Side-chain changes in a minibinder against an ankyrin repeat protein

The target was an ankyrin repeat domain-containing protein from the Bacteroidota/Chlorobiota group, possibly a single domain of a longer chain.

Target sequence: MKKIIFTLLILISGFLKAQNTAVFEAARTNDLKTIENFIKEGNDINLLNSSGYSLLILSVYNNNYEVASYLISQKANLDIQDSSGNSALMGACFKGYSSLVELLLIHKASPDLVNYNKANALFFAATFGQVKCVEILLKYKINTHQKDIFGKTALDYALNQENDSIVSLLK

The site spanned helices and loops, mixing aromatic residues such as Tyr61, Phe94, Phe124, Phe128 and Tyr157 with polar and charged ones. The starting binder, 74 residues long, met it mainly through helix 2, with further contacts from helix 3 and loop residues.

Starting sequence: MSEEEKKLLEEQAKELRRLIAEVKEAKKRGEKELLVSKGRNIGLKAANMREIAKGKDPEVVELADALIKLLKSV

This is the structural model for those sequences.
């Protein structure tokens, strides 16, 4: 009796691990059907993989608009922060994924979250020259005066990078 | 420029070369999520090193610019 119950628990654990691996890969590869089935089965939409990434973070970091849009429609937590304190919004701004930036902000992702360096999403758009992301962030009233751990603002980074368009937007 | 400042800039050049090598290796391995996650903070570090070196050490400026450009391309 106890050996059979223990064996069943091991098999259930292995099945749940395989299912979780498949759903994180689905977020990486924009496999909407696998994501939909996982959520409809009542599984935790905010589940983190072993690296601390949520399904939403993985879909945004890989520019997977369809999966990200579905997860947002199913009320995924938009403000989960990875092991560096970085949100999906910050990653989208770093990469210049402007459609995802707007999607997240329309659905009330917090523009004023800071990572462990006290940098908000504007820092990454400004540092990496993502002009369209800066424009969208300003429309959603991001704090342009945030200072990171170096005492620098996003404008300071735009000036450092000599990005005249972003400097003009942030002046 | 002081000896302390010269040593700082030399250490920053070493750090930037190390980071460039790490980003290139991660890109070669196809580690996109790691590059998006770590790349932001690496880029901010590079930008700060660039600011310190601007007008003082053109090698550090060039390395920082190369790293930021590399991070944008991943």
């Amino acid at each position: 009796m106890k050996k059979i119950i223990f064996t069943l628990l091991i098999l259930i654990s292995g099945f749940l691990k395989a299912q979780n691996t498949a759903v994180f890969e689905a977020a990486r590869t924009n496999d909407l059907k696998t994501i939909e089935n996982f959520i409809k089965e009542g599984n935790d939409i905010n589940l983190l993989n072993s690296s601390g990434y949520s399904l939403l973070i993985l879909s945004v970091y890989n520019n997977n608009y369809e999966v990200a849009s579905y997860l947002i429609s199913q009320k995924a937590n938009l403000d989960i922060q990875d092991s560096s304190g970085n949100s999906a919004l910050m990653g989208a701004c770093f990469k210049g994924y402007s459609s995802l930036v707007e999607l997240l902000l329309i659905h009330k992702a917090s523009p004023d979250l800071v990572n462990y360096n006290k940098a908000n999403a504007l820092f990454f758009a400004a540092t990496f020259g993502q002009v369209k992301c800066v424009e969208i962030l300003l429309k959603y009233k991001i704090n342009t005066h945030q200072k990171d751990i170096f005492g620098k603002t996003a404008l300071d980074y735009a000036l450092n990078q000599e990005n005249d368009s972003i400097v003009s937007l942030l002046k | 420029m002081s000896e302390e400042e010269k040593k700082l800039l030399e250490e920053q050049a070493k750090e930037l070369r190390r980071l460039i090598a790490e980003v290139k290796e991660a890109k070669k391995r196809g580690e996109k999520e790691l590059l998006v996650s770590k790349g932001r903070n690496i880029g901010l570090k590079a930008a700060n090193m660039r600011e310190i070196a601007k007008g003082k050490d053109p090698e550090v400026v060039e390395l920082a610019d190369a790293l930021i450009k590399l991070l944008k391309s991943v």

All structures were computed, and the binding outcomes were judged from their modelled interfaces rather than measured. Each mutant was compared with the parent sequence, meaning the best design up to that point. All changes were in the binder.

Mutant 1. Glutamate 33 was changed to arginine and glycine 43 to tyrosine, both in helix 2. Glu33 had lain against target Arg28, Tyr53, Leu58 and Tyr61, with a salt bridge to Arg28 and a hydrogen bond to Asn62, while Gly43 only grazed target Thr127 and Phe128. The mutant was predicted to bind far worse and was dropped. No reliable complex emerged. Repulsion from Arg28 or crowding by the tyrosine could have been responsible.

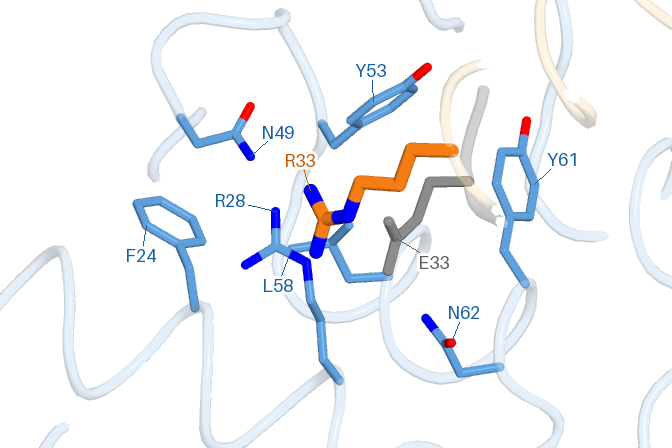
Glutamate 33 to arginine, overlaid on the parent's pose near target Arg28, Tyr53, Tyr61 and Asn62, with the old side chain gray, the new one orange and target residues blue. These views use one predicted model apiece and draw its polar contacts as dashes; the description keeps to bonds found in a majority of the models.

Mutant 2. Arginine 40 became lysine and alanine 47 became glycine. In helix 2, Arg40 had rested on target Asn86, Met90, Phe94 and Phe124, and Ala47 on target Tyr157. Predicted binding was again far worse, and the parent stood. The binder could not be placed with confidence. Lysine may have fitted the aromatic surface poorly, or glycine may have loosened the helix and given up the Tyr157 contact.

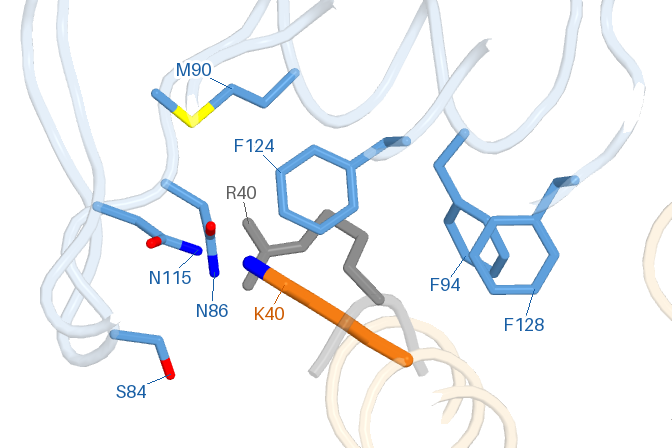
Arginine 40 to lysine, overlaid on the parent's pose near target Asn86, Met90, Phe94 and Phe124.

Mutant 3. Valine 36 in helix 2 was changed to isoleucine, and isoleucine 68 in helix 3 to tyrosine. Val36 had contacted target Tyr61, Phe94 and Lys95, and Ile68 target Phe128. This mutant was predicted to bind better and became the parent sequence. Ile36 kept the same partners, while Tyr68 retained Phe128 and reached target Gln161, to which it hydrogen-bonded. New hydrogen bonds also joined binder Lys32 to target Tyr97 and the backbone of binder Ser37 to target Ser84. Fuller packing or the longer polar reach may have helped, but neither change was tested alone.

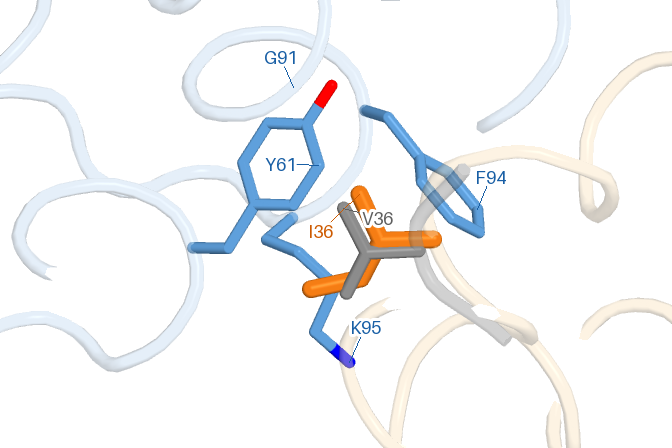
Valine 36 to isoleucine, with target Tyr61, Phe94 and Lys95.

Mutant 4. Glycine 39 in helix 2, which scarcely met target Phe94 and Phe128, was changed to asparagine. The result was predicted to bind worse and was not kept. Asn39 settled against Phe94, but the bond from binder Lys32 to target Tyr97 disappeared. A polar amide may have been a poor match for the phenyl ring, or may have nudged the helix aside.

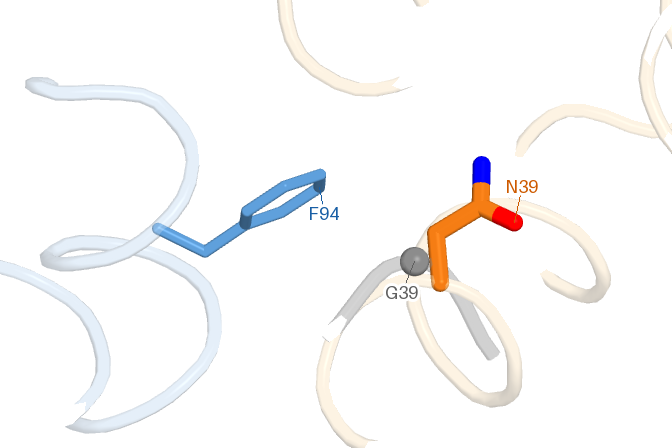
Glycine 39 to asparagine, with target Phe94.

Mutant 5. Lysine 54, a loop residue that formed a salt bridge with target Glu162, was changed to tyrosine. The mutant was predicted to bind worse, so Lys54 stayed. Tyr54 hardly reached Glu162, and the bond from binder Lys32 to target Tyr97 was again absent. Losing the charge pair was the likeliest cause.

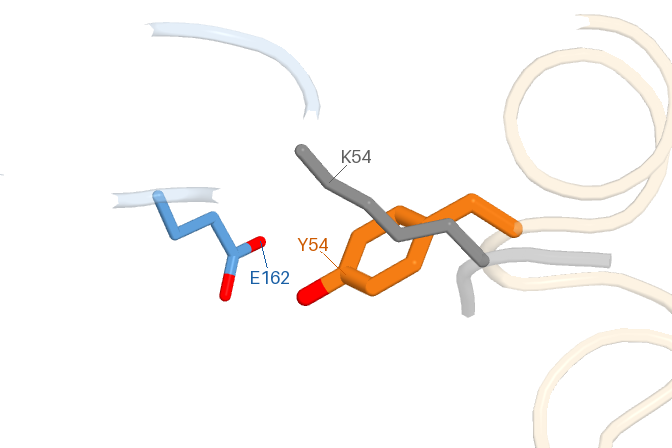
Lysine 54 to tyrosine, with target Glu162.

Mutant 6. Arginine 40 was changed to glutamine. In the current parent's model, the arginine lay on target Phe123, Phe124 and Phe128 and formed a salt bridge with Asp148. The mutant was predicted to bind better and was carried forward. Gln40 kept Phe124 and hydrogen-bonded to target Asn115 and Asn117. A shorter, neutral side chain may have been easier to bury among these rings and amides, outweighing the lost salt bridge.

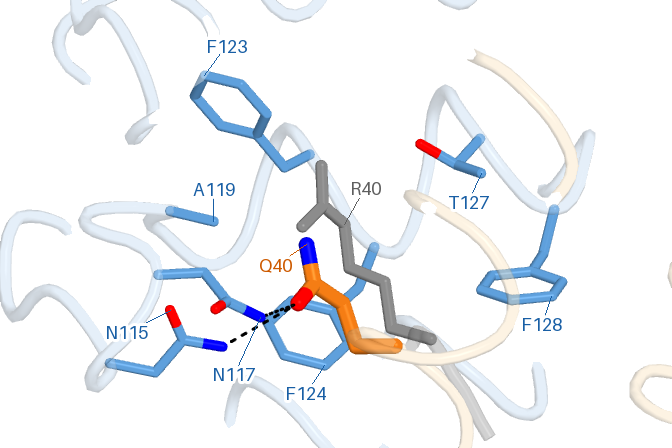
Arginine 40 to glutamine, with target Asn115, Asn117, Phe123, Phe124 and Phe128.

Mutant 7. Glutamate 51 in helix 2, the salt-bridge partner of target Lys152, was changed to glutamine. Predicted binding was about the same, and the parent was retained. Gln51 made only marginal contact with target Lys152 and Asn160. The bridge apparently contributed little, as is common for charge pairs exposed to water.

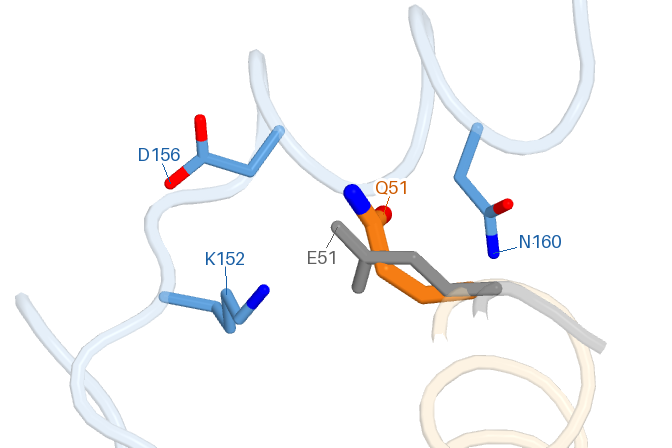
Glutamate 51 to glutamine, with target Lys152 and Asn160.

Mutant 8. Serine 37 in helix 2 was changed to proline. Its hydroxyl had hydrogen-bonded to target Asp82 and Ser84, and it also made backbone hydrogen bonds with Ser84 and Asn86. The mutant was predicted to bind far worse and was discarded. Pro37 lay against target Tyr53 and Tyr61 instead. Binder Gln40 and Asn41 found new contacts, but Glu33 lost target Tyr61 and Asn62, and Ile36 lost target Lys95. Proline has neither a hydroxyl nor a backbone NH, so it probably both broke the polar network and distorted the helix.

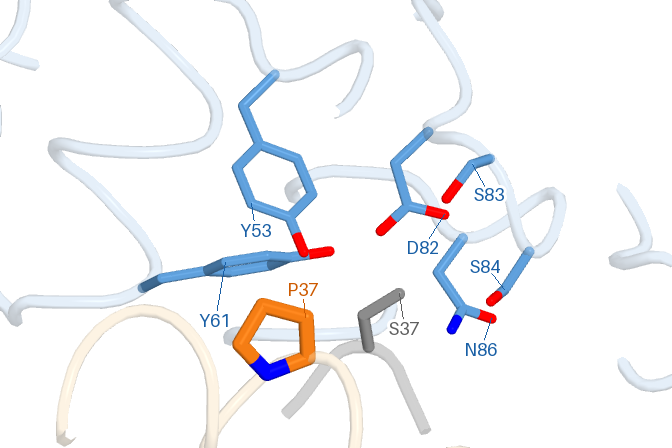
Serine 37 to proline, with target Tyr53, Tyr61, Asp82, Ser84 and Asn86.

Mutant 9. Alanine 47 was changed to glutamine. It had touched target Tyr157 and made a backbone hydrogen bond with Asn160. The mutant, predicted to bind better, became the new parent sequence. Gln47 preserved those contacts and added side-chain hydrogen bonds to target Asn160 and Gln161, which plausibly explained the gain. Binder Lys32 now met target Asn62. Binder Gln40 traded its bonds to target Asn115 and Asn117 for packing on Asn86 and Met90, suggesting that those bonds were not essential.

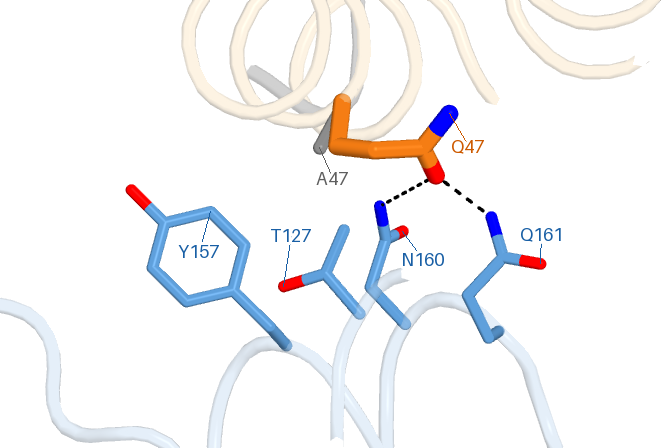
Alanine 47 to glutamine, with target Tyr157, Asn160 and Gln161.

Mutant 10. Serine 73 in helix 3, which only brushed target Lys95, was changed to threonine. Predicted binding was essentially unchanged, and the serine was kept. Thr73 was equally peripheral, so its extra methyl group seemed to have little to act on.

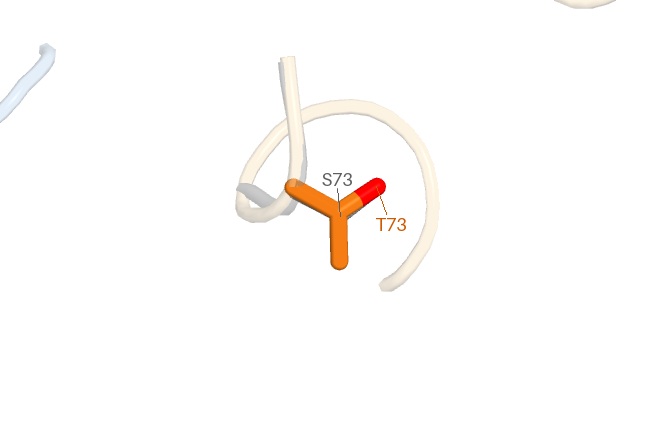
Serine 73 to threonine, with no target residue near enough to be drawn.

Mutant 11. Leucine 34 in helix 2 and tyrosine 68 were both changed to isoleucine. Leu34 had made slight contact with target Tyr53, whereas Tyr68 lay on target Phe128 and Gln161 and hydrogen-bonded to the backbone of Thr127. The pair was predicted to bind worse and was set aside. Ile34 remained marginal, and Ile68 kept only Phe128. Binder Gln40 lost target Met90, and binder Asn41 lost its bond to target Asn115 and its packing on Asn117. The missing ring and hydroxyl at position 68 were a likely cause, although an effect of Ile34 could not be excluded.

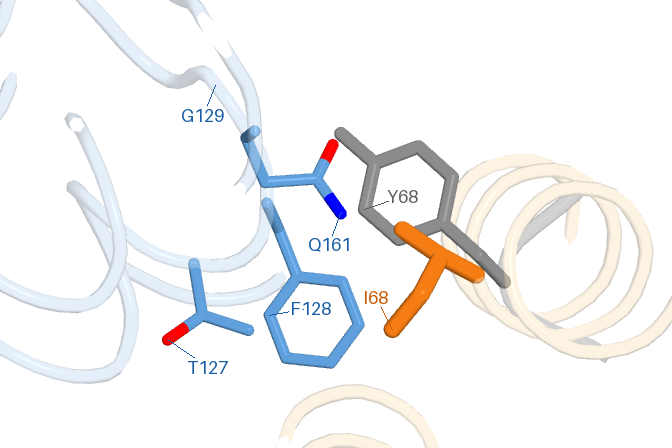
Tyrosine 68 to isoleucine, with target Thr127, Phe128 and Gln161.

Mutant 12. Asparagine 41 in helix 2, which hydrogen-bonded to target Asn115 and Asn117 and rested against the latter, was changed to glutamate. This was predicted to bind far worse, leaving the parent in place. Glu41 lost both partners and merely skimmed target Ser84. Binder Gln40 parted from target Met90, Gln47 lost its backbone bond with target Asn160, and Lys54 lost its bridge to target Glu162. A longer, charged group that cannot donate hydrogen bonds probably could not replace the amide.

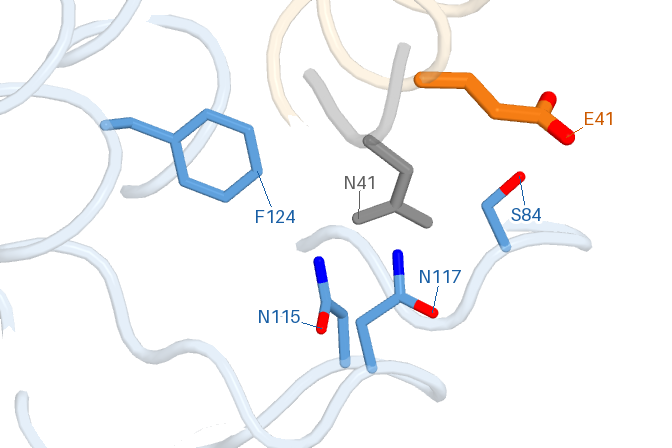
Asparagine 41 to glutamate, with target Ser84, Asn115 and Asn117.

Mutant 13. Asparagine 41, with the same bonds to target Asn115 and Asn117, was next changed to leucine. This mutant too was predicted to bind far worse and was not adopted. Leu41 scarcely reached Asn117. Binder Lys38 gained a bond to target Ser84, but Glu33 lost its backbone bond with target Tyr53, and Gln40 left target Asn86 and Met90. Since leucine is uncharged and near asparagine in size, the two substitutions together pointed to a need for the amide's hydrogen bonding.

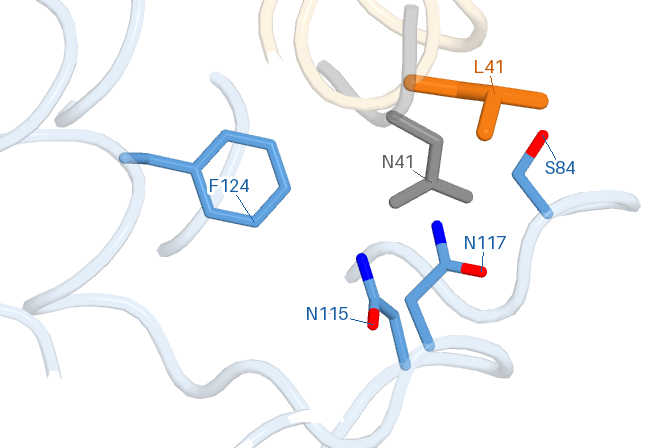
Asparagine 41 to leucine, with target Ser84, Asn115 and Asn117.

Mutant 14. Glutamate 33 was changed to lysine, and the C-terminal valine 74 to methionine. Glu33 still paired with target Arg28, hydrogen-bonded to Asn62 and Tyr53, and lay against Leu58 and Tyr61. Val74 made a backbone hydrogen bond with target Lys95. Far worse binding was predicted, and neither change was kept. The model gave no dependable arrangement. Charge reversal was the stronger suspect, because methionine can make the same backbone bond as valine, but this mutant did not separate the two.

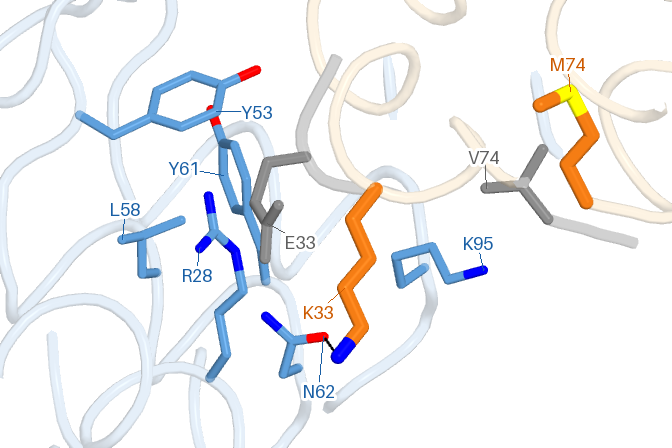
Glutamate 33 to lysine and valine 74 to methionine, with target Arg28, Tyr53, Tyr61, Asn62 and Lys95.

Mutant 15. In helix 2, asparagine 48 was changed to leucine and glutamate 51 to asparagine. Asn48 had lain on target Phe150 and Tyr157 and hydrogen-bonded to Lys152 and Tyr157, while Glu51 paired with Lys152. The mutant was predicted to bind worse, and the parent remained. Leu48 contacted the same residues without hydrogen bonds, and Asn51 rested on target Asn160. Binder Gln40 gained a bond to target Asn86, but Gln47 lost its bonds to target Asn160, and Asn41 its packing on target Asn117. Mutant 7 had tolerated a neutral residue at 51, which cast suspicion on Leu48, though Asn51 might itself have displaced Gln47.

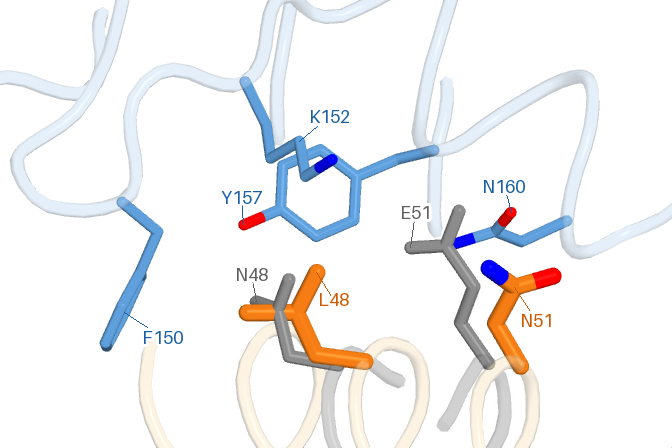
Asparagine 48 to leucine and glutamate 51 to asparagine, with target Phe150, Lys152, Tyr157 and Asn160.

Mutant 16. Glutamate 33, the partner of target Arg28 and Asn62, was changed to lysine on its own. The mutant was predicted to bind far worse and was dropped. Once more, no trustworthy complex was obtained. This change was therefore sufficient to account for mutant 14. Replacing the salt bridge with a positive charge beside Arg28 was the probable cause, consistent with mutant 1.

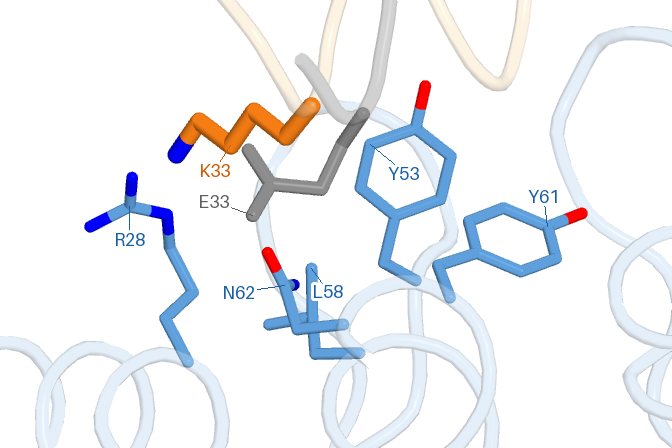
Glutamate 33 to lysine, with target Arg28, Tyr53, Leu58, Tyr61 and Asn62.

The best design was mutant 9, which carried valine 36 to isoleucine, arginine 40 to glutamine, alanine 47 to glutamine and isoleucine 68 to tyrosine. It was predicted to bind far better than the starting sequence, and its interface was modelled with confidence.

Final sequence: MSEEEKKLLEEQAKELRRLIAEVKEAKKRGEKELLISKGQNIGLKAQNMREIAKGKDPEVVELADALYKLLKSV

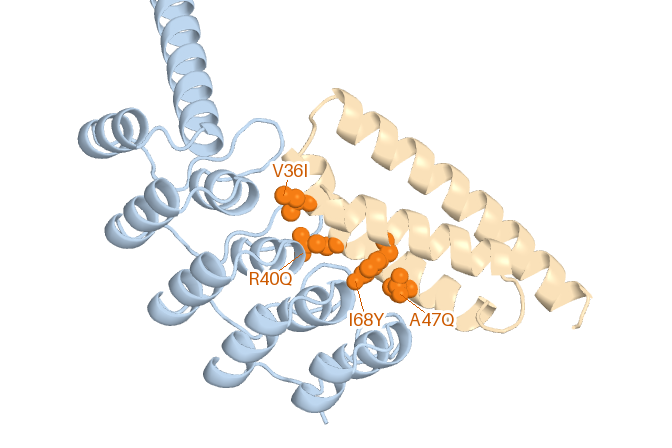
The final complex, with the target pale blue, the binder pale orange and the side chains that differ from the start as orange spheres.

For this target, the predictions favored a helix anchored by specific polar residues: glutamate at binder position 33 facing target Arg28, serine at 37 facing Asp82 and Ser84, and asparagine at 41 facing Asn115 and Asn117. Neutral glutamines suited position 40, against target Met90, Phe94 and Phe124, and position 47, within reach of Asn160 and Gln161. Lysine was preferred to tyrosine at 54, opposite target Glu162.

Evidence from paired changes, which was less certain, supported isoleucine at 36 on target Tyr61 and Phe94, tyrosine at 68 on Phe128, and asparagine at 48 beside Lys152 and Tyr157. Binder Leu44 and Leu71 supplied hydrophobic contact with the target's aromatic rings but were never varied. Positions 51 and 73 tolerated conservative changes. The predictions argued most strongly against a positive charge at 33, proline at 37, and glutamate or leucine at 41, and less strongly against replacing Gly39 with asparagine.